Mutating a minibinder against a ubiquinone biosynthesis protein

A proline set within a helix, with a phenylalanine beside it, marks this binding site on a ubiquinone biosynthesis protein from Saprolegniaceae. The starting design, a 64-residue minibinder, lays its first and third helices around that proline.

Target sequence: MNWLERGCVRVAPAFQRPAAKSCLVSSMLRQGHLSHAASVHLLGAQQSTATPLLEELSATERKNHAVLEEFTKNSSAYRFRPSLLQPFAAVASATFGTVLRTLSPTTSQSYAAGVKLAIADYYNDQIREIYAELDNAPEAAPLKELFKSLRDAELDDIERIFPSIEDAKADQTVQYARQATMLVLSPSQTL

Starting binder: GPMDVIPLLIAMLQAYKDGDTEGLERTRRAFLDYADNTDNPGLRAISRFNASFIAQLLEAMRRS

Modelled complex:
Amino acid sequence: MNWLERGCVRVAPAFQRPAAKSCLVSSMLRQGHLSHAASVHLLGAQQSTATPLLEELSATERKNHAVLEEFTKNSSAYRFRPSLLQPFAAVASATFGTVLRTLSPTTSQSYAAGVKLAIADYYNDQIREIYAELDNAPEAAPLKELFKSLRDAELDDIERIFPSIEDAKADQTVQYARQATMLVLSPSQTL
Amino acid sequence: GPMDVIPLLIAMLQAYKDGDTEGLERTRRAFLDYADNTDNPGLRAISRFNASFIAQLLEAMRRS
């Protein structure tokens, strides 16, 4: 059996048109892709009079979103479908980013760090799952390298906001954003 | 207002569920039309992003 097709039967029945078939790798890519799209619109909405830092934080998400799109276009081993949640998440994230902007620039930056930390956690979890389920498969190496690079880009950005990852984890706004992001993105495994 | 795009999101979901590629194309154009006629820069950007998303969705369906 092709390991790339493992998990394809976990698609929710209500969305079982031809693009509804999903597998482990497609689900990993779909949730990562959604996370970057949501972050682009959240950070974009915060930005209109923002510091150069917020612009750079948003640029990372835009780049990572595009990297995933190019990876999926160049892979013939599996059909990728972007998450159906993506347009809804874009609207919600932009709305919430506008609210965060009116509250405090410091709150906006801490929230951005929490979103990025959730994305890094997500990629760490997926790397662990690849090792557990796909260890020694030659097809797994490009996925691990991709996810490590996407994770590391997020961690680097967090360290531009906080002196260390440990300091970011101690921040209350970071933790709220981290948990909220994980909760909102989990339905994308099937949608 | 900012809620004007919700009916388009619902139309997109329904067309996708039904395999209605013509309906998806109509919805993509509707997002572009909304972007062209709104004076809100945020809604313009979101609407263009969503039109691009529907193009990706259509491409994925063609490859199936």

Every structure and binding outcome here comes from a model's predictions, and none has been measured. All mutations are in the binder, and each design is built on and compared with the current lead, the best design so far.

What does L9F+T21D do to the starting design? Predicted binding is essentially unchanged, and neither mutation is kept. In helix 1, F9 lies against the target's P87 and F88 just as leucine does, while position 21 in helix 2 stays off the interface. Elsewhere, binder R63 gains contact with target R79, but binder F49 and L57 lose target H65 and L84, respectively.

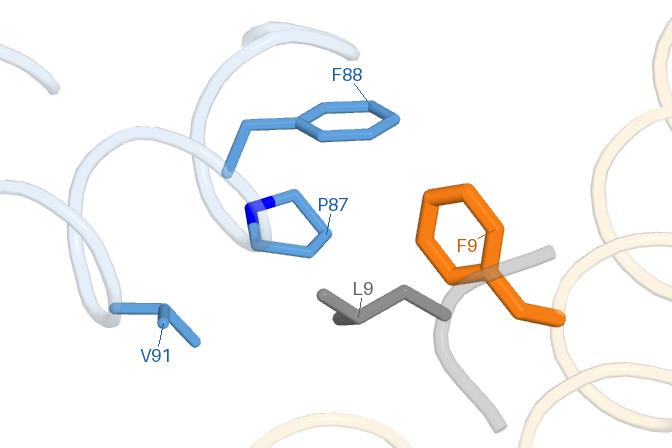
L9F beside target P87, F88 and V91, with the old side chain in gray, the new one in orange and target residues in blue. Only one of the repeated predictions is pictured each time, with dashes for its possible hydrogen bonds; the text follows the consensus of the predictions, so the two can differ.

What about A60Y, in helix 3? It brings a large predicted gain and becomes the current lead. Alanine only grazes target F80. Tyrosine rests against the target's R6, G7, R79, F80 and R81, hydrogen-bonds to the backbone of R6 and G7, and bonds to R79 through its own backbone. A broad ring with a polar tip seems well suited to bridging these two stretches of target loop.

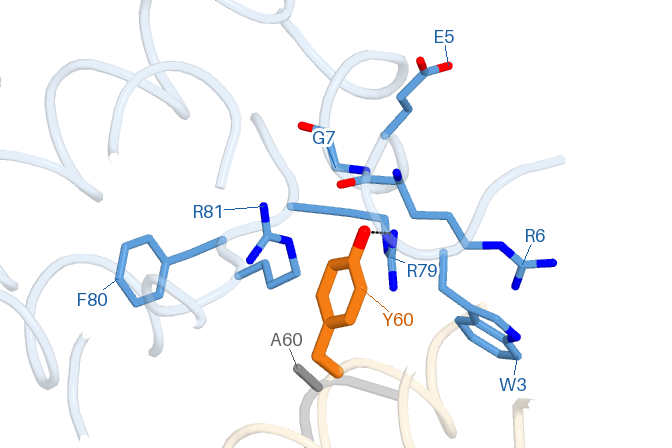
A60Y with target R6, G7, R79, F80 and R81.

How does Y16G, in helix 1, fare? Predicted affinity decreases sharply. The lead's tyrosine leans on target W3 and L84, and with glycine the model finds no reliable placement for the binder. Removing the ring probably uncovers these hydrophobic residues, and glycine may also loosen the helix.

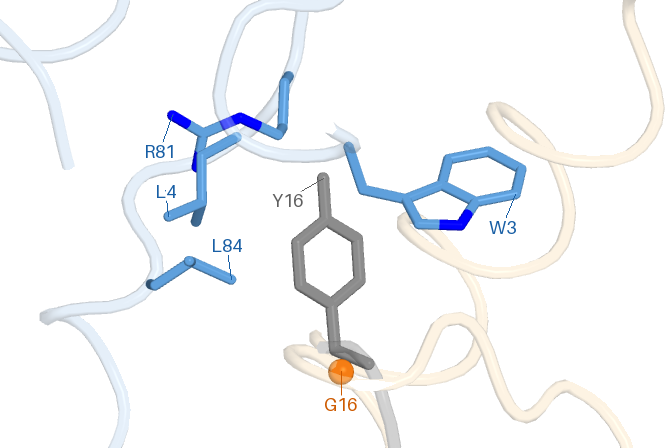
Y16G laid onto the lead's pose, near target W3 and L84.

What happens with F53T, in helix 3? The design is far less likely to bind, by the model. Binder F53 covers the target's P82, S83, L84, Q86 and P87, where a loop runs into a helix. With threonine the binding pose is uncertain, plausibly because a short, polar side chain cannot span that surface.

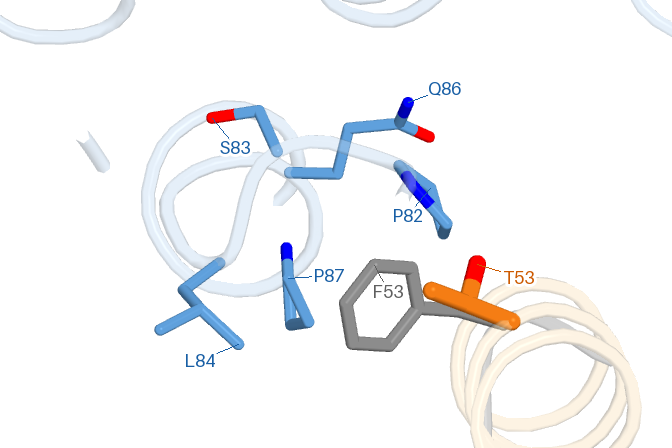
F53T laid onto the lead's pose, near target P82, S83, L84, Q86 and P87.

And Y16I+S64W? The pair gives a large predicted loss, with no dependable arrangement of the complex. It replaces both the ring that meets target W3 and L84 and the terminal serine that hydrogen-bonds to target R79. Either mutation, or both, could be responsible.

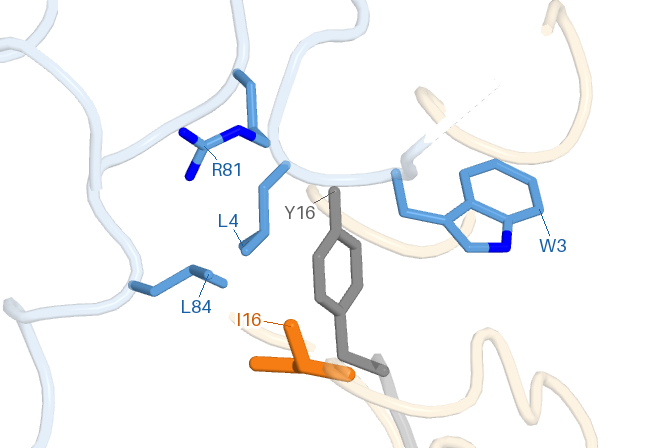
Y16I laid onto the lead's pose, near target W3 and L84.

Where does L9F+F53Y leave the design? Predicted binding is greatly reduced. Binder F9 keeps target P87 but trades F88 for V91, while binder Y53 gains a hydrogen bond to the backbone of target S83 and loses L84. Neighbors shift too: binder F49 leaves target Q86 and A90 and picks up V40, binder N50 leaves target P87, and binder Q56 bonds to target H33. Since L9F was tolerated in an earlier pair, the added hydroxyl is the likelier cause, though this design does not isolate it.

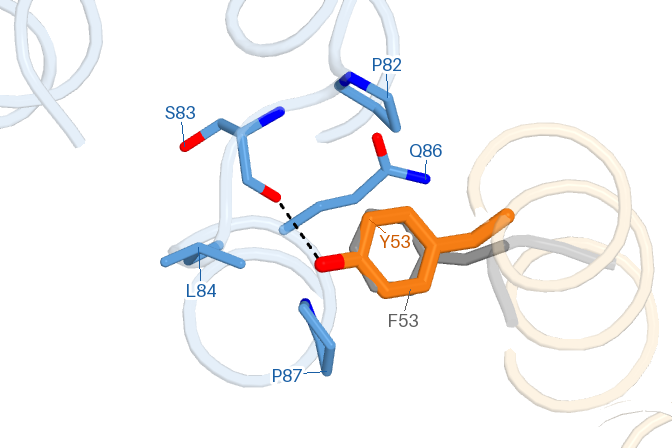
F53Y with target P82, S83, L84, Q86 and P87.

What is the effect of N50G, in helix 3? It is expected to reduce affinity greatly. Asparagine touches target P87, whereas glycine makes no lasting contact, and binder F49 gains target P87 while losing H65. The missing side chain and a more flexible helix may both contribute.

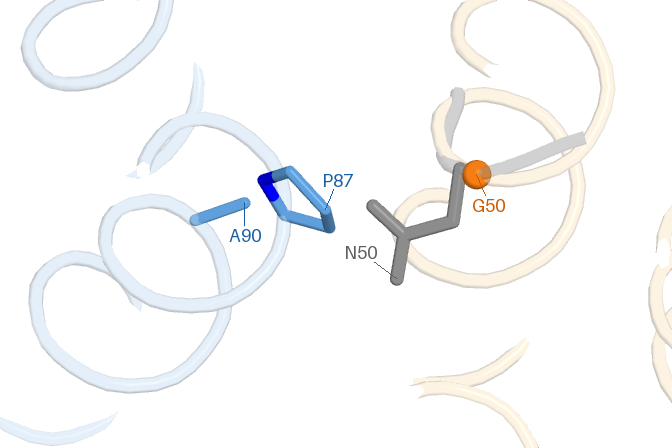
N50G with target P87 and A90.

How about S64Y, at the binder's C-terminus? Predicted affinity decreases steeply. Serine hydrogen-bonds to target R79, but the tyrosine variant cannot be positioned with confidence. Together with the design containing S64W, this suggests that a small polar residue suits the spot better than a bulky aromatic one.

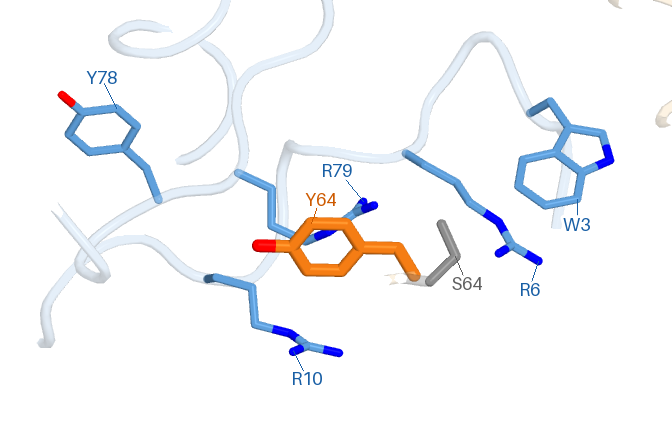
S64Y laid onto the lead's pose, near target R6, Y78 and R79.

What comes of F53M? The result is a large predicted loss, and the pose is unresolved. Methionine is hydrophobic, but it is flexible and lacks the flat face that phenylalanine presents to target P82, P87 and their neighbors. Taken with the threonine and tyrosine designs, it points to a preference for an aromatic ring without a polar tip.

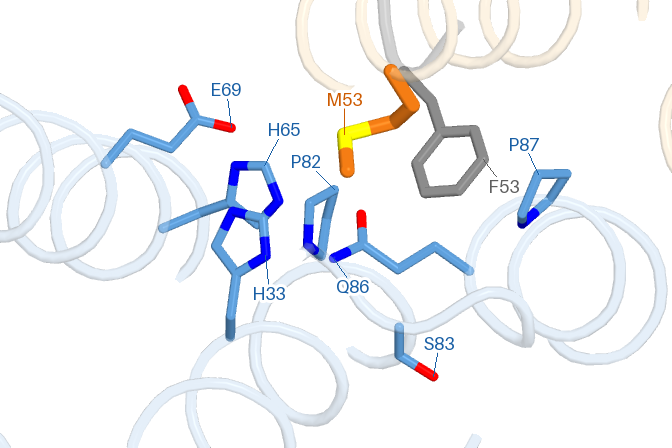
F53M laid onto the lead's pose, near target P82, S83, Q86 and P87.

How does M61Y, in helix 3, compare? Predicted binding is reduced. Neither side chain stays in contact with the target, and although binder F49 loses target H65, the contacts offer no clear explanation.

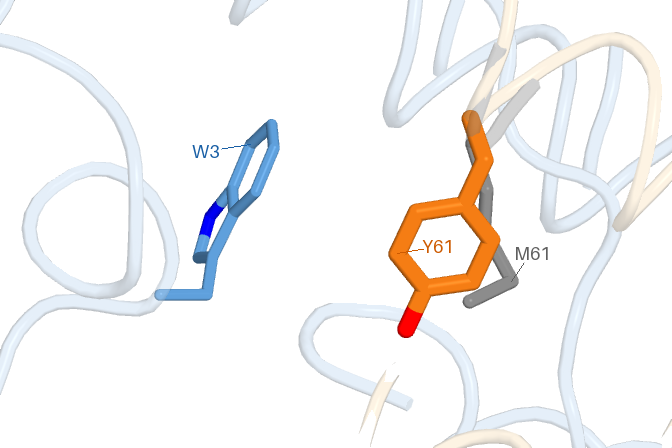
M61Y with target W3.

What follows from Y16F+N50M? By the model, this design is much less likely to bind, and it has no trustworthy pose. One mutation removes the hydroxyl from the ring beside target W3 and L84, and the other puts a longer, nonpolar side chain where asparagine meets target P87. Their effects cannot be separated.

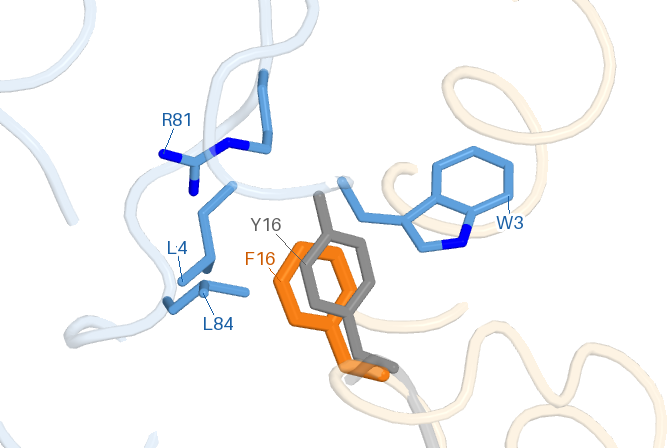
Y16F laid onto the lead's pose, near target W3 and L84.

And L9E+G19Y? Predicted binding is improved, so both mutations join A60Y in the current lead. Binder E9 retains the contacts with target P87 and F88, presumably through the nonpolar stem of its side chain. In the loop after helix 1, Y19 reaches target R6, where glycine has no stable partner. Binder I46 also gains target H41 and A90, as binder F49 gives up the latter. A ring against arginine is often favorable, but neither mutation can be credited alone.

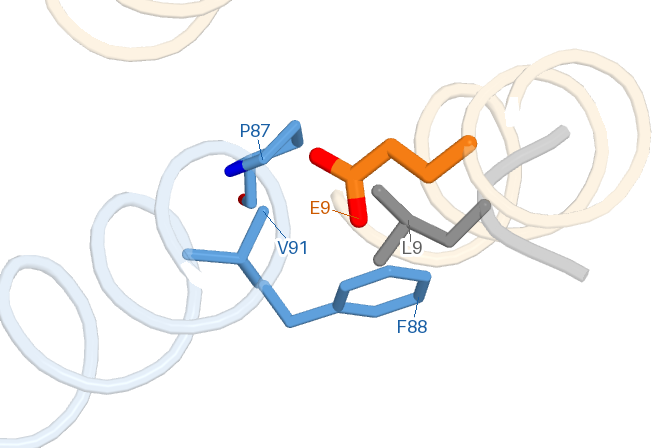
L9E with target P87, F88 and V91.

What does I10E+Y19F do? It produces a large predicted loss and leaves the binder's placement in doubt. In the lead, I10 in helix 1 just brushes target F88, and binder Y19 rests on target R6. A further negative charge near the hydrophobic patch could be costly, as could the missing hydroxyl.

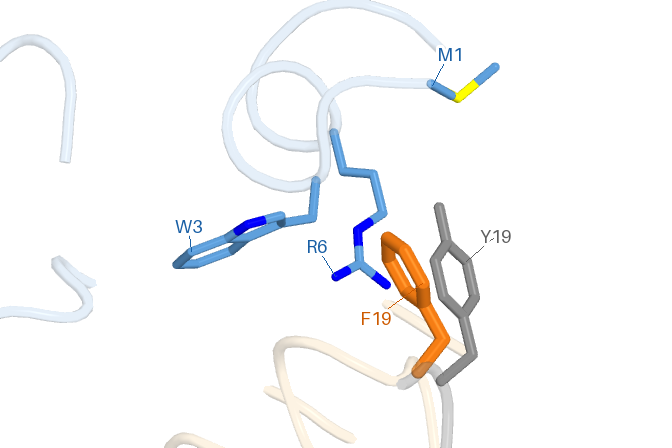
Y19F laid onto the lead's pose, near target M1, W3 and R6.

How does L8R, in helix 1, fare? Predicted affinity increases, and the mutation is carried into the current lead. Neither leucine nor arginine makes a persistent contact with the target, so the contacts do not explain the gain. One possibility is that a charged residue better suits this part of the binder's own surface.

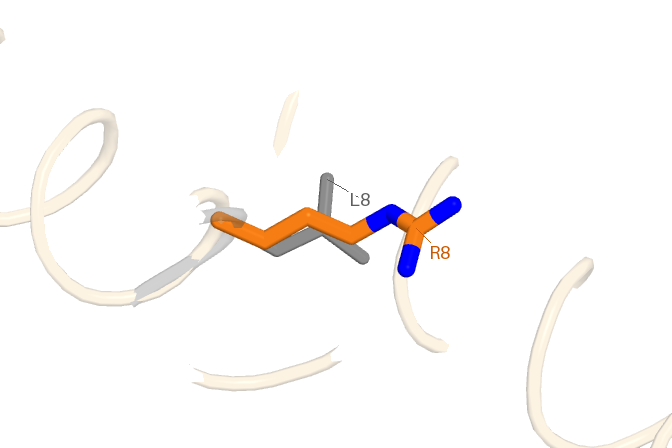
L8R, with no target residue close enough to be drawn.

What about P2Q+K17A, at opposite ends of helix 1? Predicted binding is strongly reduced. Unlike proline, binder Q2 touches target V91 and hydrogen-bonds to target T95. Binder A17, however, loses both lysine's contact with target W3 and its backbone hydrogen bond to target R6. Those losses may outweigh the new contacts, although neither mutation is tested alone.

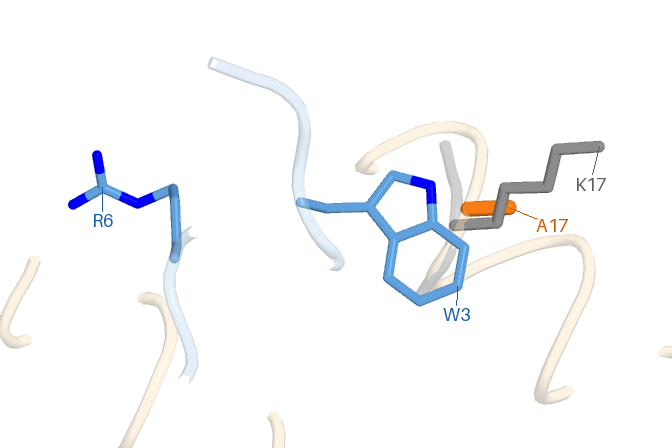
K17A with target W3 and R6.

What happens with V5W, also in helix 1? It is expected to reduce affinity substantially. Valine skims target V91, while tryptophan finds no consistent partner, and binder I46 and N50 lose target A90 and P87, respectively. The bulky ring may disturb how the binder's helices sit on the site.

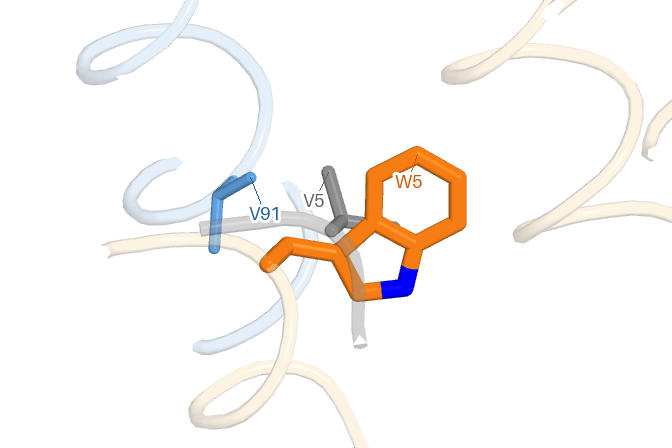
V5W with target V91.

How does L57V, in helix 3, compare? The design is less likely to bind, by the model. Leucine lies against target P82 and L84, but valine scarcely reaches P82. The shorter side chain seems to leave this loop poorly covered, even though binder Y16 gains packing against target R6 and binder F49 against target Q86.

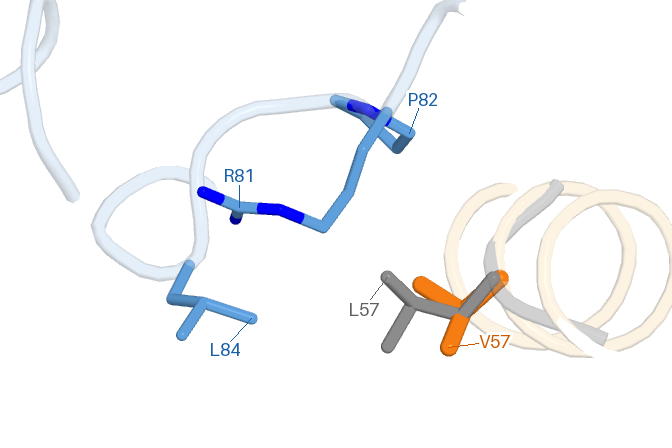
L57V with target R81, P82 and L84.

The best design overall is L8R+L9E+G19Y+A60Y. Its modelled interface is confident, and it shows a large predicted gain over the start.

Final binder: GPMDVIPREIAMLQAYKDYDTEGLERTRRAFLDYADNTDNPGLRAISRFNASFIAQLLEYMRRS

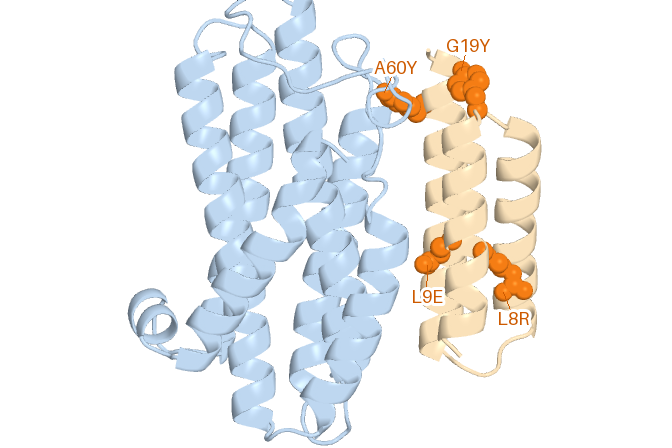
The whole final complex, with the target in pale blue, the binder in pale orange and the side chains that differ from the start as orange spheres.

So what does this target want from a binder? The predictions favor hydrophobic cover over the target's P82, L84, P87 and F88. On the binder, that means phenylalanine at 53, a side chain with leucine's reach at 57 and tyrosine at 16, supported by M12, L13 and N50. Position 9 accepts glutamate, at least alongside Y19. Binder I46 and F49 extend the packing toward target H41, and binder Q56 hydrogen-bonds to target E69, though no design tests these positions.

The predictions also favor engaging the target's loops around W3, R6 and R79. Binder Y60, which combines ring packing with hydrogen bonds, gives the clearest predicted gain, and binder K17, Y19 and a small polar S64 meet the same region. Away from the interface, they prefer arginine to leucine at binder position 8. They argue against glycine at binder positions 16 or 50, against replacing F53 or shortening L57, and against bulky aromatics at 5, 61 or 64.